A nanobody against a Plasmodium HscB domain

The chemical problem at this site was one of mixed character. Aromatic and aliphatic side chains lay along helices, right beside acidic residues and exposed backbone, so a binder had to cover a greasy surface without stranding the polar groups at its edge. The target was a Plasmodium protein containing the C-terminal oligomerisation domain of the co-chaperone HscB, and the binder was a nanobody. The structures were computed, and every change in binding reflects a model's judgement of the interface, with nothing measured.

Target sequence: MSPSTLRPISKIPEEENLEDSEFLAEIVQVNEQIGDPEANITLMTKEYQDKYEDHIEKIKLHFDEGNFEDILKALKKLKFINRILDRLQNV

Starting nanobody: DVQLVESGGGLVQAGGSLGLSCAASGTDSTISVMGWYRQAPGKQREMVATSSYRGGKTYADSAKGRFTISRDNAKNTVYLQMNSLKPEDTAVYYCNYLGLVPVDLFALYWGQGTQVTVSS

A model of the two together, with the target as the first chain:
């Protein structure tokens, strides 16, 4: 099982309600960078694979605590990270 | 898919007790939280209590001291013991499951709900 291939399923709430403007700004910036013809896709992929792993570890801790809202917030962020990784694979 | 089977609802007098159970099938993940939510007519669904696979628990303020959540991981079943029931506890109680399911997906599932009615 590869953590970099995790995909959200239809039973997870939509991410339009994520309340983390700093994270969302980072997502906008990286999406613009992927479109740059001079982008280092290999480096960006490695960076986002590392972010994915870090978020999985945070999600596991949230599950241990049983805080449902923290889990949902973290899963919504993981959806964004997955989309970045999917886009990087298709460059 | 995960399926949730709820039981234990009914009619009870104020001050009485009632136990709910909810068995989950279709998963054996250790990365999961099960919980109980409730919805009274005209109100939004609200959290009552949650229990993680590893023993983490949360309670709404309205439940603390009166309700106890527990979980049997071998049966993949969560329980809610409700004591000192009040008419304002009247609601449909829903079990849910949030966790890692097969093929590395995270999913949230809800049960169909069980009615709890507390008469004065």
């Amino acid at each position: 099982m590869s953590p970099s291939t995790l995909r959200p399923i239809s039973k997870i709430p939509e991410e339009e309600n994520l309340e983390d403007s700093e994270f969302l700004a980072e997502i906008v910036q990286v999406n613009e960078q992927i479109g740059d013809p001079e982008a280092n896709i290999t480096l960006m992929t490695k960076e986002y694979q590392d972010k994915y792993e870090d978020h999985i570890e945070k999600i596991k801790l949230h599950f241990d605590e049983g805080n449902f809202e923290d889990i949902l917030k973290a899963l919504k962020k993981l959806k964004f990270i997955n989309r970045i990784l999917d886009r990087l694979q298709n460059v | 898919d995960v399926q949730l089977v709820e039981s234990g609802g009914g009619l009870v007098q104020a001050g009485g007790s009632l136990g709910l159970s909810c068995a989950a099938s279709g998963t054996d993940s250790t990365i999961s939280v099960m919980g109980w939510y409730r919805q009274a007519p005209g109100k939004q669904r609200e959290m009552v209590a949650t229990s993680s696979y590893r023993g983490g628990k949360t309670y709404a303020d309205s439940a603390k001291g009166r309700f106890t959540i527990s979980r049997d991981n071998a049966k993949n079943t969560v329980y809610l013991q409700m004591n000192s029931l009040k008419p304002e506890d009247t609601a449909v109680y829903y079990c849910n499951y949030l966790g890692l399911v097969p093929v590395d997906l995270f999913a949230l599932y809800w049960g169909q709900g069980t009615q709890v009615t507390v008469s004065s």

Numbering runs sequentially along each chain and follows no antibody scheme. In the starting model, the nanobody's I31, V33, Y37, N96, L98, F106 and L108 covered a hydrophobic patch around the target's F63 and F68. Its CDR2 loop met the polar edge, the target's D64 to G66. All substitutions were in the nanobody.

1. V33L+N96W+L98V+G99W was predicted to weaken binding relative to the starting design. V33 in CDR1 and L98 in CDR3 had both rested on the target's F63 and I71, with N96 against F68. The model could not place this candidate reliably. Two new tryptophans may have crowded the patch, but no single substitution could be blamed.

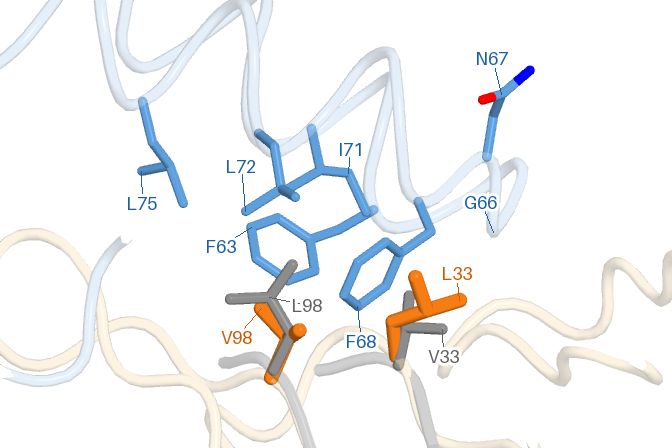
V33L and L98V overlaid on the earlier pose near the target's F63, F68 and I71, with old side chains gray, new ones orange and target residues blue. Here and below, any dashes link polar atoms that lie close in one sampled model; some don't hold up in repeat predictions, and the text doesn't count them.

2. R54S left computed binding about level. In CDR2, the arginine had formed a salt bridge with the target's D64, and the serine instead hydrogen-bonded to that residue's side chain and backbone. A small neutral donor apparently served as well as a charge. The starting design remained the running best.

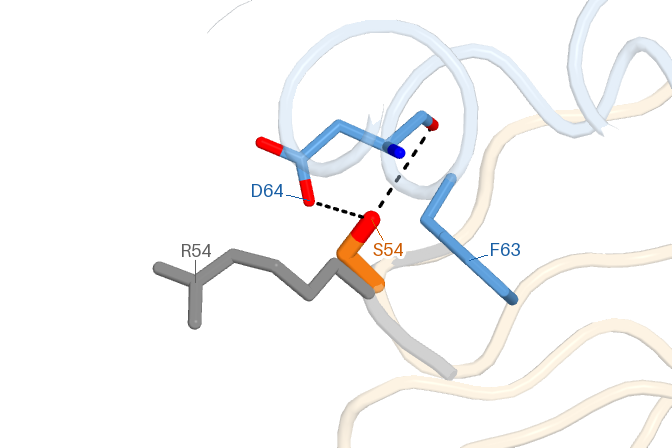
R54S beside the target's F63 and D64.

3. S32W+S52H+L98M+A107I scored below the running best. S52 had hydrogen-bonded to the backbone of the target's D64, while S32 and A107 had only grazed the target. The new arrangement was uncertain, though histidine plausibly fitted badly where a small hydroxyl had approached the main chain.

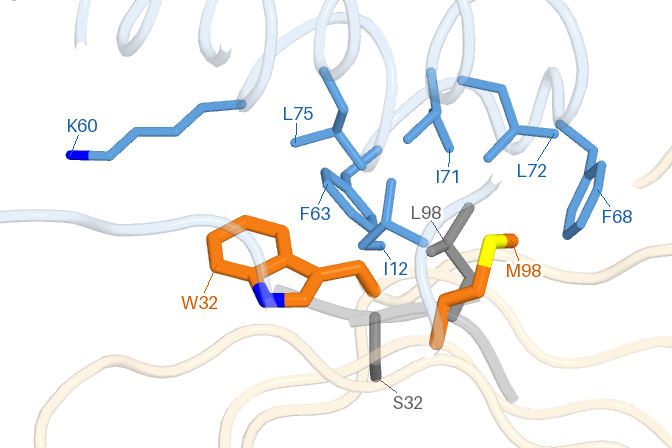
L98M and S32W superimposed on the earlier pose, with the target's K60, F63, F68 and I71.

4. With G56P+L98I+D104H+L108Y, the modelled interaction got weaker. L98 and L108 had shared the target's F68, and no dependable pose showed what became of that packing. Isoleucine branches closer to the backbone than leucine, and proline restricts a loop, so either could have disturbed the fit.

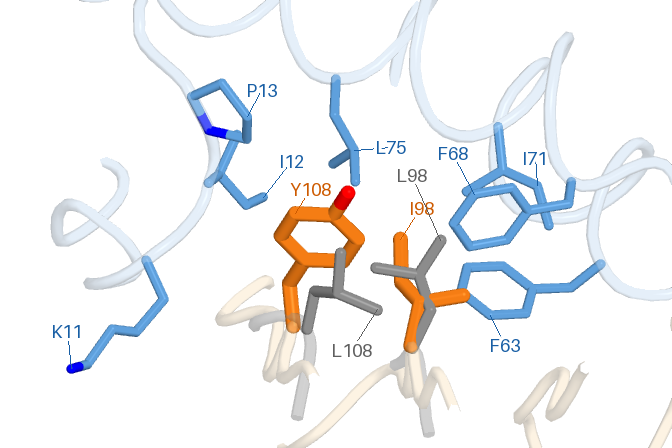
L98I and L108Y among the target's I12, F63, F68 and I71.

5. R54H+F106V+L108E was predicted to destabilize the complex. In CDR3, F106 had reached the target's I59, F63 and L75, and L108 had covered F68. The docking was unresolved, but shrinking the ring and bringing a charge to a nonpolar surface were both likely costs.

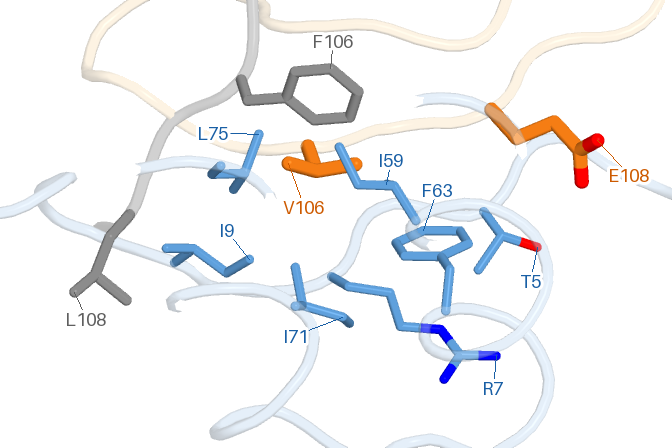
F106V and L108E with the target's I9, I59, F63 and L75.

6. Computed binding went down with L98Y+F106L+A107L. L98 had nestled among the target's F63, F68, I71 and L72, with F106 sharing F63. The model settled on no clear geometry. All three replacements could offer nonpolar surface, which hinted that shape mattered as well as greasiness.

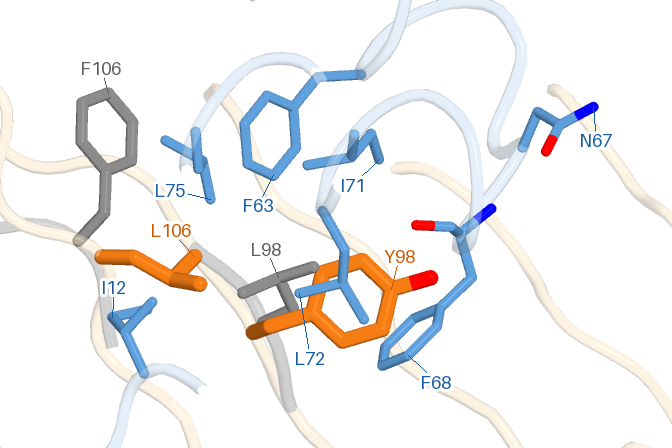
L98Y and F106L laid over the earlier pose, near the target's F63, F68, I71 and L75.

7. S32N made no appreciable difference to predicted binding. Like the serine, the asparagine in CDR1 only brushed the target's F63, so its amide seemed to add little. The nanobody's L105 picked up packing on the target's P8, but the candidate was not kept.

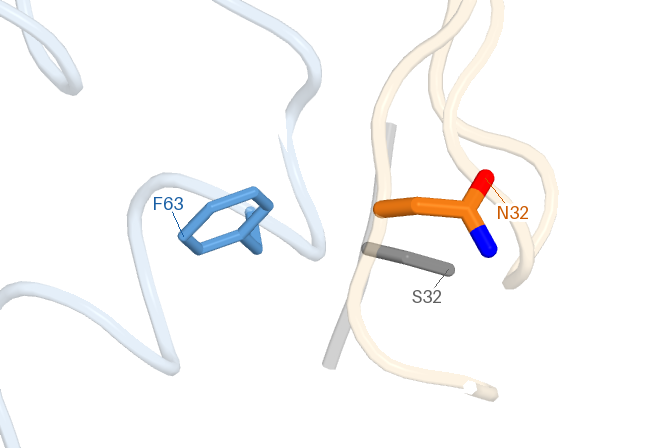
S32N next to the target's F63.

8. R54Q+L98F+D104F was predicted to weaken binding. It removed the salt bridge to the target's D64 and put rings at central L98 and peripheral D104, leaving the pose in doubt. Since serine had been tolerated at 54, suspicion fell more on the phenylalanines, without proof.

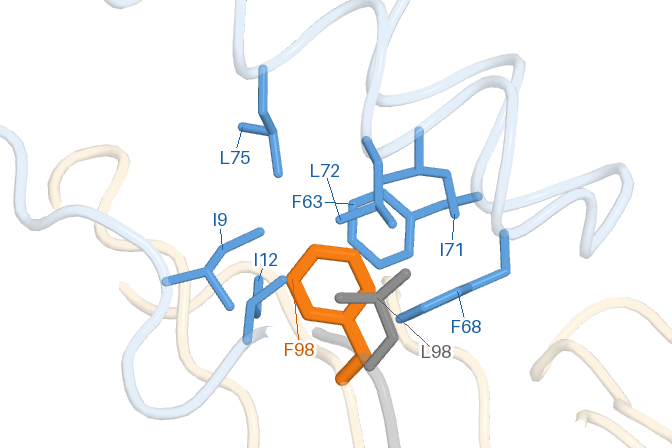
L98F amid the target's F63, F68, I71 and L72.

9. I31V+S32T+F106Y+L108H scored about even with the running best. V31 kept its packing on the target's K60 and F63, and T32 stayed marginal, but the pose shifted. Y106 held L75 and traded I59 and F63 for I12, while H108 left F68. The nanobody's L100 moved onto F63, perhaps compensating. These substitutions were not carried forward.

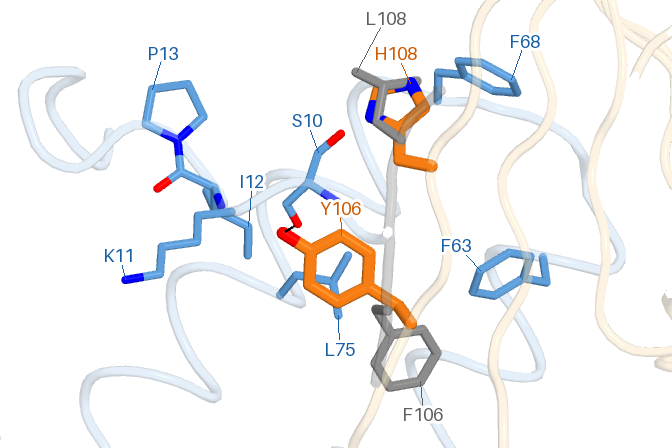
F106Y and L108H with the target's I12, F63, F68 and L75.

10. For S32Y+S52K+G99I, computed binding went down sharply. S32 and G99 had skirted the target's F63, and S52 had bonded to the backbone of D64. No trustworthy placement emerged. Three small residues had grown at once, probably beyond the room available, and a positive charge near the acidic edge was evidently not enough.

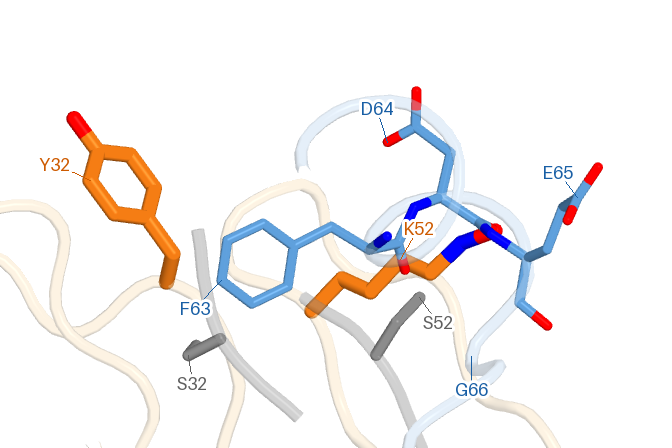
S52K and S32Y by the target's F63, D64, E65 and G66.

11. T50L+S52L+R54Y+A107G scored far below the running best. The hydroxyl-bearing T50 and S52 had hydrogen-bonded to the target's backbone at G66 and D64, and leucine side chains cannot do that. Though the structure was uncertain, a likely reading was that CDR2 had lost its polar anchorage.

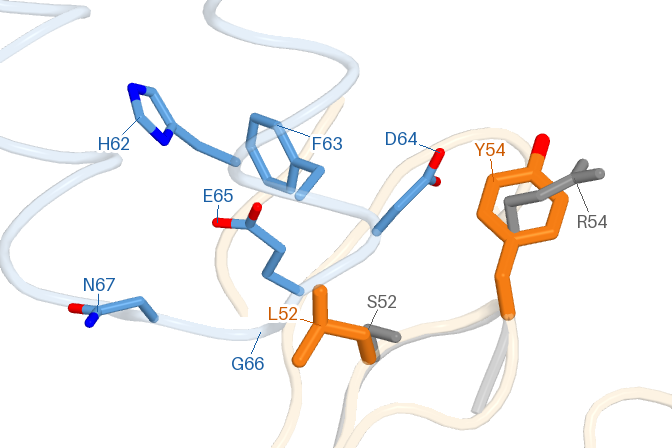
S52L and R54Y mapped onto the earlier pose, beside the target's D64, E65 and G66.

12. The modelled interaction got weaker with R54Q+G56D+L108H, and no firm pose was found. G56 had lain near the target's D64 and E65, so an aspartate there may have been repelled just as the arginine's charge was removed. L108H had also appeared in the neutral candidate 9, which made it a less obvious culprit.

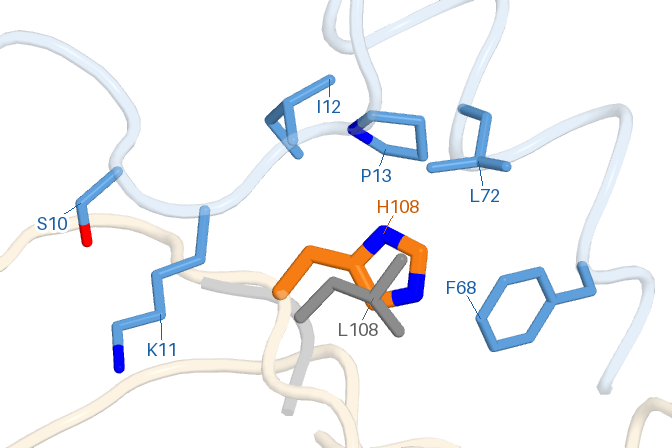
L108H near the target's I12, P13 and F68.

13. G56A+T58N+L100M was predicted to strengthen binding. In CDR2, G56 and T58 had hardly reached the target. Now A56 packed on the target's E65, and N58 hydrogen-bonded to the backbone of E65 and G66, a natural job for an amide. In CDR3, M100 lay against K60, where the leucine had made no lasting contact. The credit could not be divided, and all three entered the new running best.

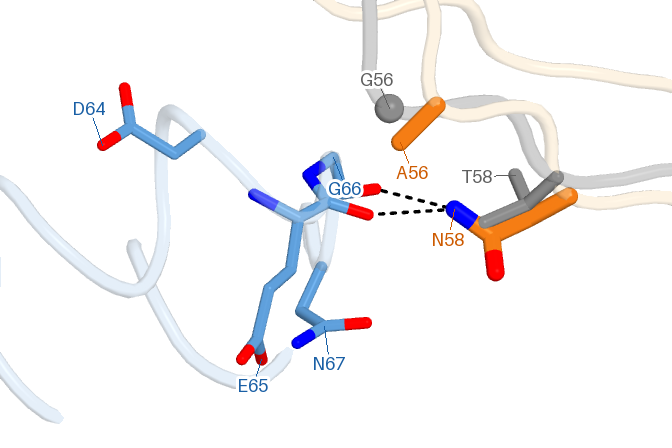
T58N and G56A along the target's D64, E65, G66 and N67.

14. R54S, tried on this new background, left the modelled interaction essentially unchanged. The salt bridge gave way to a hydrogen bond with the backbone of the target's D64, again suggesting that the charge was dispensable. The running best kept its arginine.

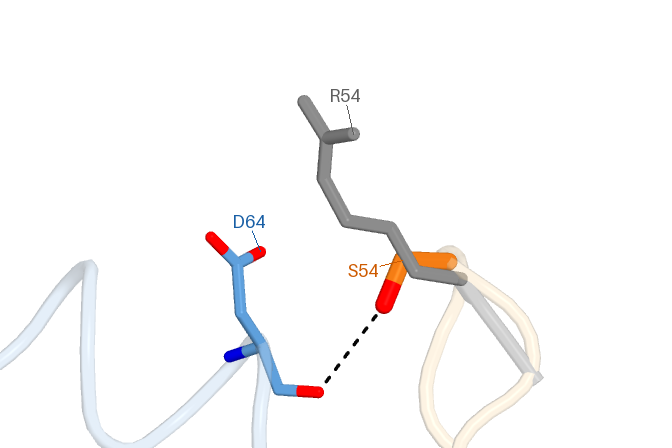
R54S facing the target's D64.

15. With L105E, computed binding went up. The CDR3 leucine had leaned on R7 and P8 in the target's N-terminal loop. Glutamate kept P8 and added a hydrogen bond to S10, while the nanobody's D104 formed a salt bridge with R7, and M100 and F106 packed on that arginine too. The gain plausibly came from this local reorganization, and the candidate became the running best.

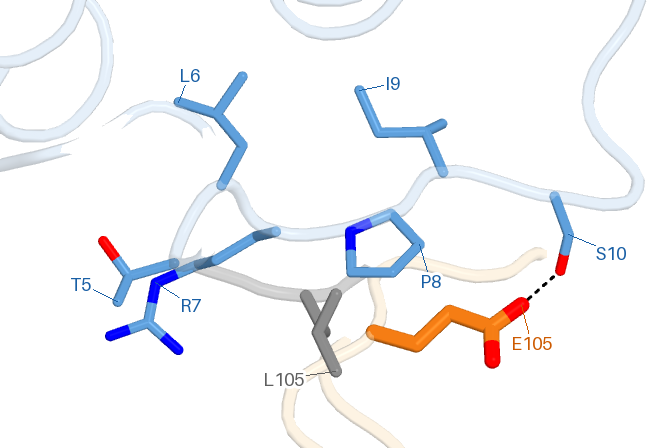
L105E with the target's R7, P8, I9 and S10.

16. S32N+G99A+V103G+E105I was predicted to stabilize the complex further. The pose shifted, yet N32 and A99 still only skimmed the target's F63, and neither G103 nor I105 held a steady contact. The bond to S10, the salt bridge to R7 and V33's packing on I71 were lost. M100, however, left R7 to lie across I56, K60 and F63. The new side chains' own contacts did not explain the gain, which may have come from reseating CDR3. All four were kept.

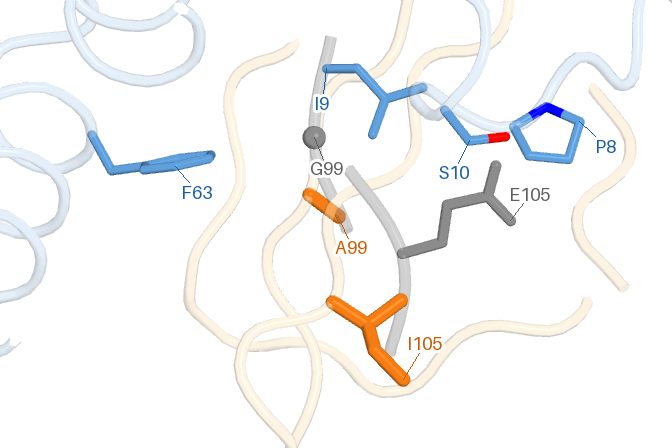
E105I and G99A with the target's P8, I9, S10 and F63.

That candidate was the overall best, combining G56A+T58N+L100M with S32N+G99A+V103G+E105I. It scored far above the start in predicted binding, with an interface modelled at moderate confidence.

Final nanobody: DVQLVESGGGLVQAGGSLGLSCAASGTDSTINVMGWYRQAPGKQREMVATSSYRGAKNYADSAKGRFTISRDNAKNTVYLQMNSLKPEDTAVYYCNYLAMVPGDIFALYWGQGTQVTVSS

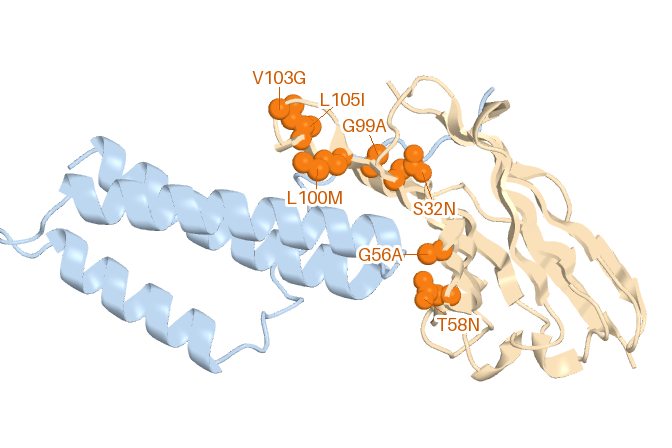
The final complex, with the target pale blue, the nanobody pale orange and side chains that differ from the start as orange spheres.

What the predictions favored was a fitted hydrophobic cover with a polar border. On the target's F63 and F68, the cover came from the nanobody's I31, V33, Y37, N96, L98 and L108, with flexible M100 extending toward I56 and a ring at 106 reaching I59, L75 and L78. At the margins, the nanobody's D104 hydrogen-bonded to the target's Y52, and Y109 packed on L6. Position 105 had no fixed preference, since glutamate and isoleucine each appeared in a gain.

Along the target's D64 to G66, the predictions favored compact hydrogen-bonding side chains at the nanobody's 50, 52 and 58, a small residue at 56, and either arginine or serine at 54. They argued against enlarging S52, replacing L98, putting large residues at 32 or 99, and adding acid at 56 or 108. Those warnings all came from combined substitutions, so none was established for one position alone.